# Minibinder variants against a GYD domain-containing protein

The target was a GYD domain-containing protein.

Target sequence: MEVRAVATYITLLNWTEQGVRAYKDTTKRSQDFAAALSKLGARLVDIYWTVGPYDLVCVVEAPDDETATAASLQLSGAGNVRTTTLRAFGGEEMRRILAKAAG

Starting binder: GSKFKPYTLYKDGLHLGLNIFEEKDSAEVFAFFYEKENEEEDGDWLGIGYIGVKLKKKKAKKFIKKLKKYLKKADKEKIIKLMEKTEKANQ

All structures and rankings here are computed predictions, with no binding measurements behind them.

## The sheet face and its flanking loops

The H15Q/F21Y variant ranked far lower than the start. Binder F21 had rested on A34 and A35 of a target helix, while H15 only grazed target R43 and E61. A tyrosine hydroxyl may suit those alanines poorly, but the variant gave no reliable pose in which to check this.

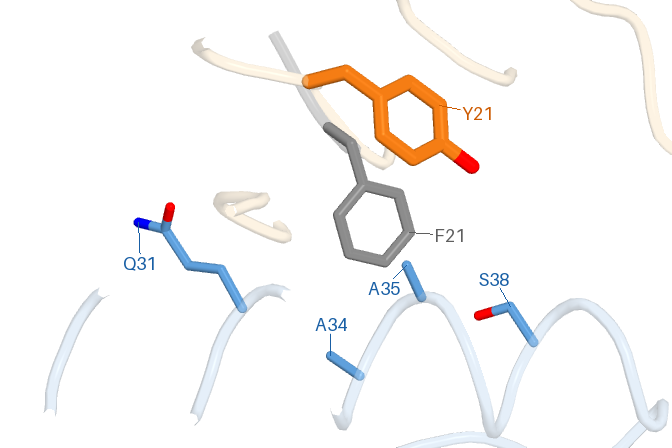
F21Y laid onto the starting pose near target Q31, A34, A35 and S38, with the old side chain gray, the new one orange and target residues blue. Dashes in these pictures mark polar contacts in a single prediction; the discussion ignores those that don't recur across predictions.

F21V/Y34P also ranked far lower. It shortened the side chain facing the helix and replaced the third-strand tyrosine that lay against target V6. Proline lacks a backbone NH and may have disrupted the strand, although the modelled complex was too uncertain to tell.

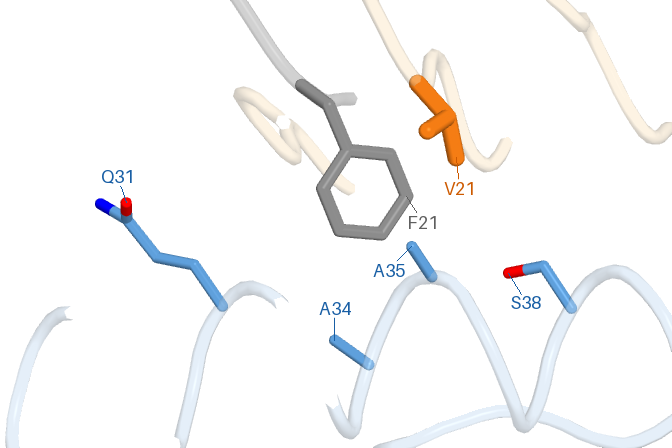
F21V beside target Q31, A34, A35 and S38.

L18Y/F21M, both in the binder's second strand, ranked far below the start. L18 had only brushed target R43, and methionine put a flexible chain where a ring had met the target alanines. No dependable pose emerged, and either edit could have been responsible.

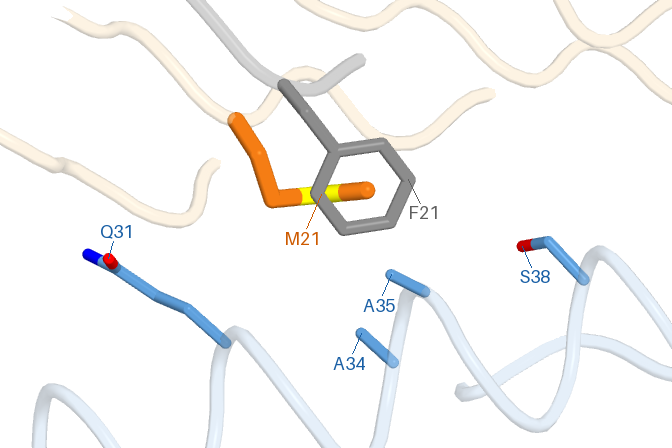
F21M facing target Q31, A34, A35 and S38.

With F30I/E41K, the design ranked far lower. Binder F30 had covered target S38 and K39, and loop residue E41 had formed a salt bridge with target R95. Losing the ring or reversing the charge could have hurt, but the new contacts were unresolved.

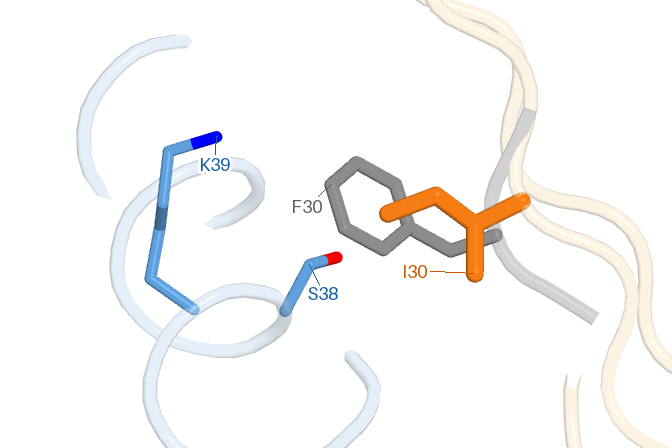
F30I next to target S38 and K39.

F32W/L46Q ranked lower and could not be placed with confidence. Binder F32 had spanned target S38, G41, A42 and R43, while L46 met target V3 and A5. Tryptophan may have fitted the first patch poorly, or glutamine may have been too polar for the second.

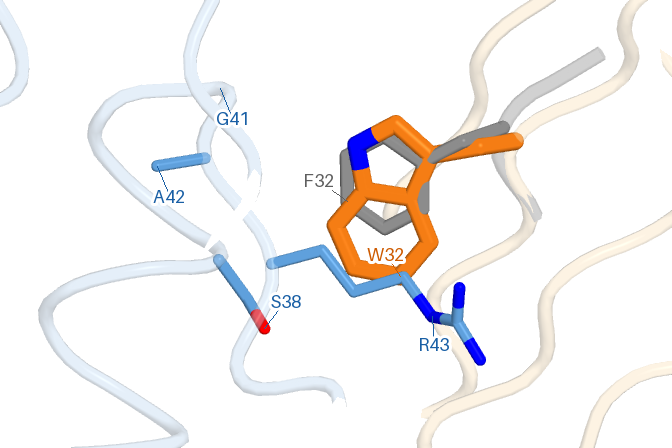
F32W over target S38, G41, A42 and R43.

E41Q alone ranked about level with the start, which remained the current lead. Glutamine gave up the packing and salt bridge with target R95 and found no lasting partner, suggesting that this loop contact contributed little.

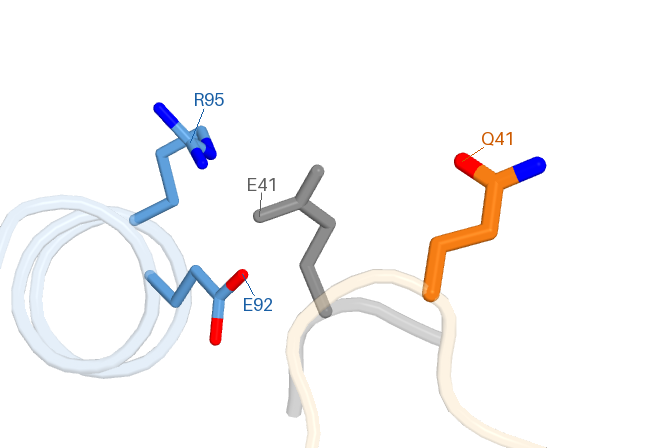
E41Q near target E92 and R95.

The F21V/F32I variant ranked far lower. Smaller, branched side chains replaced the rings on the target's A34/A35 patch and around its G41. Isoleucine may have covered too little of the latter surface, though the paired edits and an uncertain pose left the cause open.

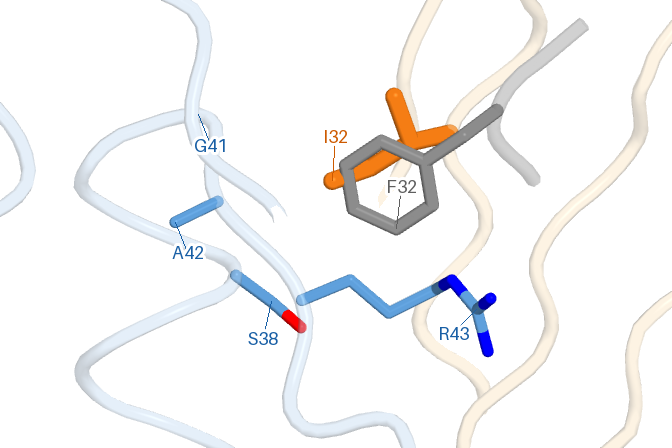
F32I against target S38, G41, A42 and R43.

S2Y/F21N likewise ranked far below the start, without a trustworthy pose. Binder S2 had hydrogen-bonded to target Q31 through both backbone and side chain. Tyrosine added bulk there, while asparagine offered a polar amide to the nonpolar target alanines; either might have been unfavorable.

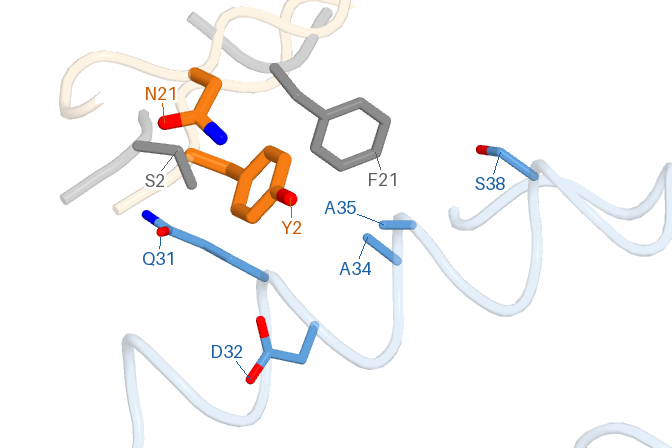
S2Y/F21N laid onto the starting pose beside target Q31, D32, A34, A35 and S38.

T8D/L46N ranked lower. Binder T8 had hydrogen-bonded to target R43, and the prediction could not establish whether aspartate did so. As with glutamine earlier, a polar side chain at binder position 46 may have sacrificed hydrophobic contact with target V3 and A5.

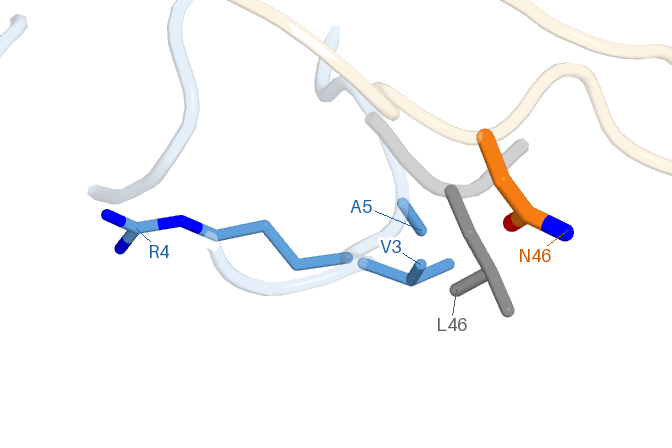
L46N alongside target V3, R4 and A5.

## Around the target's R43 strand

P6Q ranked higher and became the current lead. In the binder's first strand, proline had scarcely reached target L44 and V45, whereas glutamine hydrogen-bonded to the L44 backbone. That bond, perhaps helped by removing proline from a strand, apparently outweighed the loss of a hydrogen bond between binder S2 and target Q31.

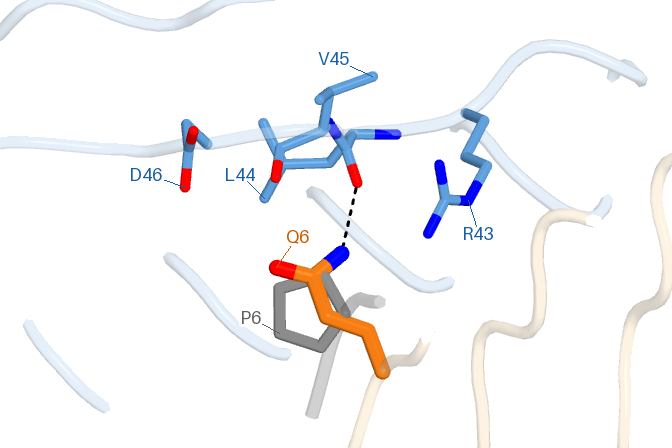
P6Q beside target R43, L44, V45 and D46.

Built on this lead, F32V/Y34M ranked far lower. Binder F32 had covered the surface around target G41, and Y34 had touched target V6 while hydrogen-bonding to E61. Removing both rings probably thinned the third strand's contact surface, but no reliable pose confirmed it.

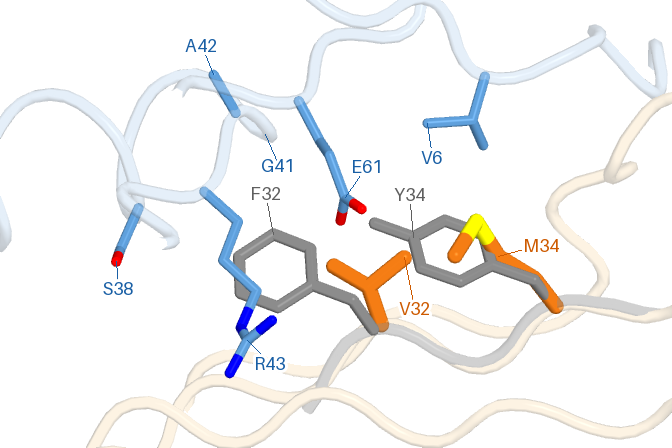
F32V/Y34M laid onto the lead's pose near target V6, S38, G41, A42, R43 and E61.

N19D/G47V ranked far higher, and both edits joined P6Q in the current lead. Binder N19 had lain against target R43 and hydrogen-bonded to it; aspartate formed a salt bridge with that arginine and a hydrogen bond to target S38. Binder V47 kept glycine's backbone bond to target R4 and added packing there. Elsewhere, binder Y50 gained a bond to the target K39 backbone, while Y34 lost its bond to target E61. Charge pairing and valine's preference for strands may both have helped.

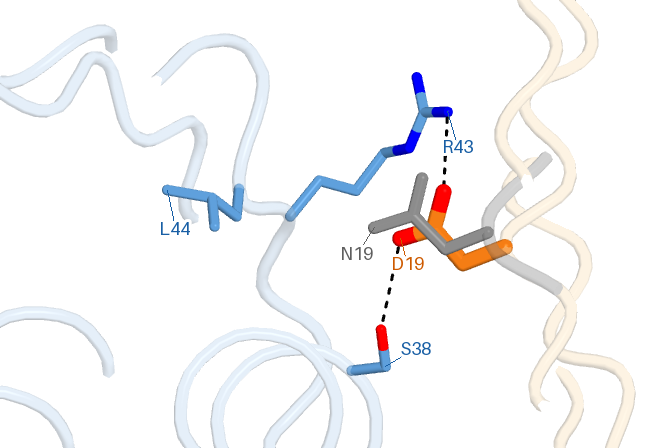
N19D among target S38, R43 and L44.

Q6M/F32R ranked far below the new lead, and its placement was uncertain. Methionine lacked the amide with which binder Q6 had bonded to the target L44 backbone. Arginine, replacing a ring that lay against target R43, may also have introduced charge repulsion.

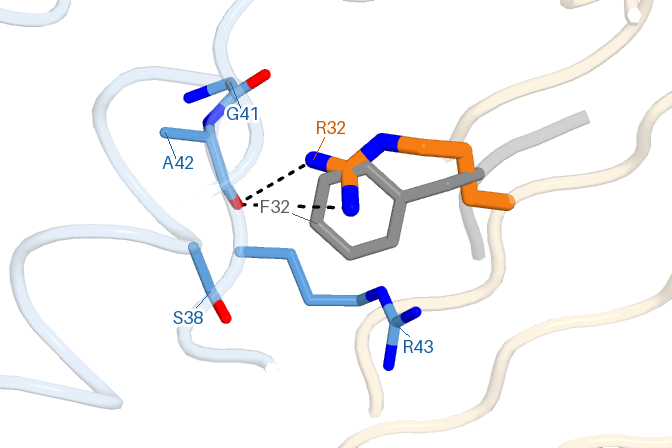
F32R near target S38, G41, A42 and R43.

## The binder's acidic loop and second strand

The F30D/D44T variant ranked far lower, with no clear pose. A short, charged side chain replaced the ring on target S38 and K39, plausibly costing packing. Binder D44 had touched target A5 and paired with R96 while lying near the like-charged E93. The effect of threonine there could not be separated out.

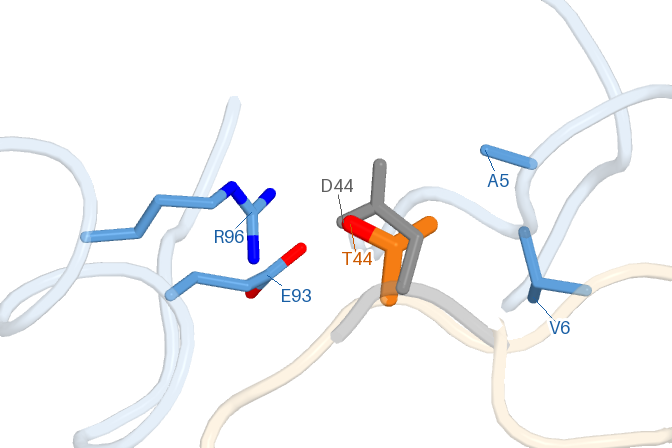
D44T laid onto the lead's pose by target A5, V6, E93 and R96.

G17D/D44Q also ranked far lower. Binder G17 had hardly touched target R43; aspartate formed a salt bridge with it but sat close to the negative target E61. Binder Q6, Y7 and T8 all lost contacts with R43, suggesting that the new bridge displaced a more useful network. Binder Q44 lay against target A5 and R96 without the former salt bridge.

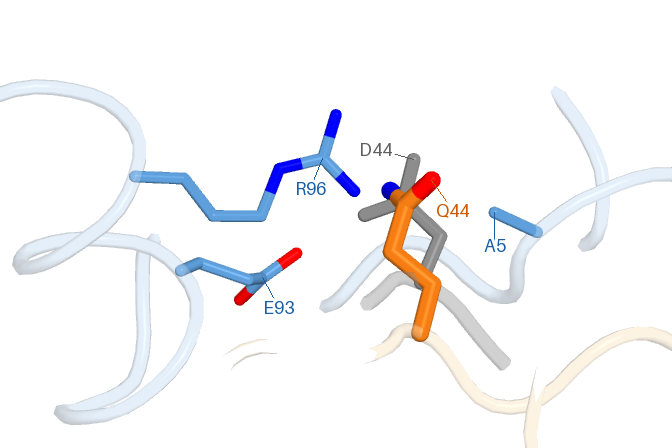
D44Q beside target A5, E93 and R96.

On its own, F21V ranked about the same as the current lead and was not kept. Valine held target A35 but gave up A34 and S38, while binder F4 gained packing on A35 and binder D19 on S38. The ring seemed dispensable in this background, hinting that the earlier F21V variants had suffered from their accompanying edits.

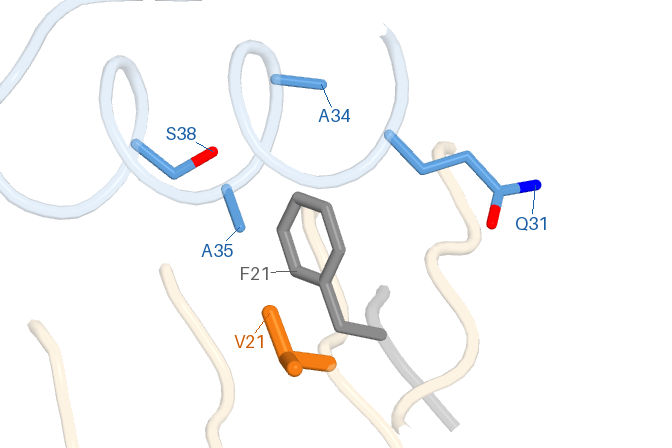
F21V against target Q31, A34, A35 and S38.

The reversion D19N ranked lower, so D19 stayed. Asparagine hydrogen-bonded to target S38 and R43 but could not form the salt bridge. Because binder V47 was unchanged, this comparison supported a benefit from the negative charge itself.

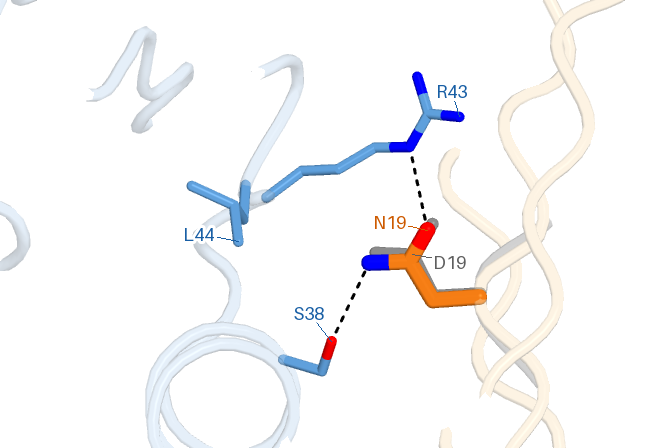
D19N near target S38, R43 and L44.

F21V/D44V ranked higher and became the current lead. Binder V21 again touched target A35, and V44 lay against target A5 and E93, removing the like-charge pairing with E93. Binder E37 took over the salt bridge to target R96, although binder K36 lost its bridge to target E92 and binder D42 its backbone bond to R96. Since F21V alone had changed the ranking little, the gain probably came from D44V or from the combination.

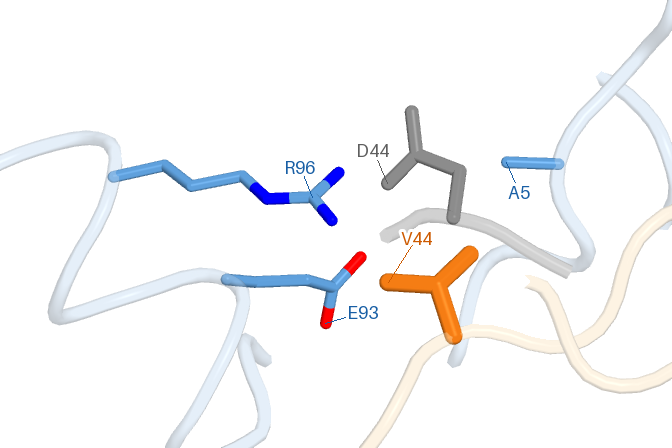
D44V among target A5, E93 and R96.

## The whole interface

The best design carried P6Q/N19D/F21V/D44V/G47V and ranked far higher than the start, with a confidently predicted interface.

Final binder: GSKFKQYTLYKDGLHLGLDIVEEKDSAEVFAFFYEKENEEEDGVWLVIGYIGVKLKKKKAKKFIKKLKKYLKKADKEKIIKLMEKTEKANQ

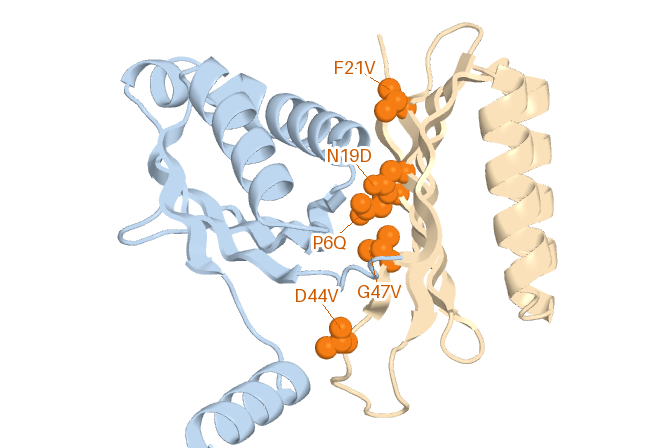
The final complex, with the target pale blue, the binder pale orange and side chains that differ from the start as orange spheres.

The predictions favored a polar network around target R43: aspartate at binder position 19 to pair with its charge, glutamine at 6 to reach the neighboring L44 backbone, and hydrogen bonds from binder T8 and the Y7 backbone. Beside it, the best design kept aromatic F30, F32 and Y34, with Y50 bonding to the backbone of target S38 and K39. Every variant that changed binder position 30, 32 or 34 ranked lower or far lower, though each carried a second edit.

Along target V3 to V6, the favored arrangement was backbone pairing through binder W45 and V47, with hydrophobic side chains at 44 and 46. Valine sufficed at binder position 21, and the charge at 41 appeared optional.

The models argued, less firmly because these edits came in pairs, against proline at binder position 34, charges at 30 or 32, polar side chains at 46, and acids at 17 or 44, where a salt bridge came with a target glutamate close by.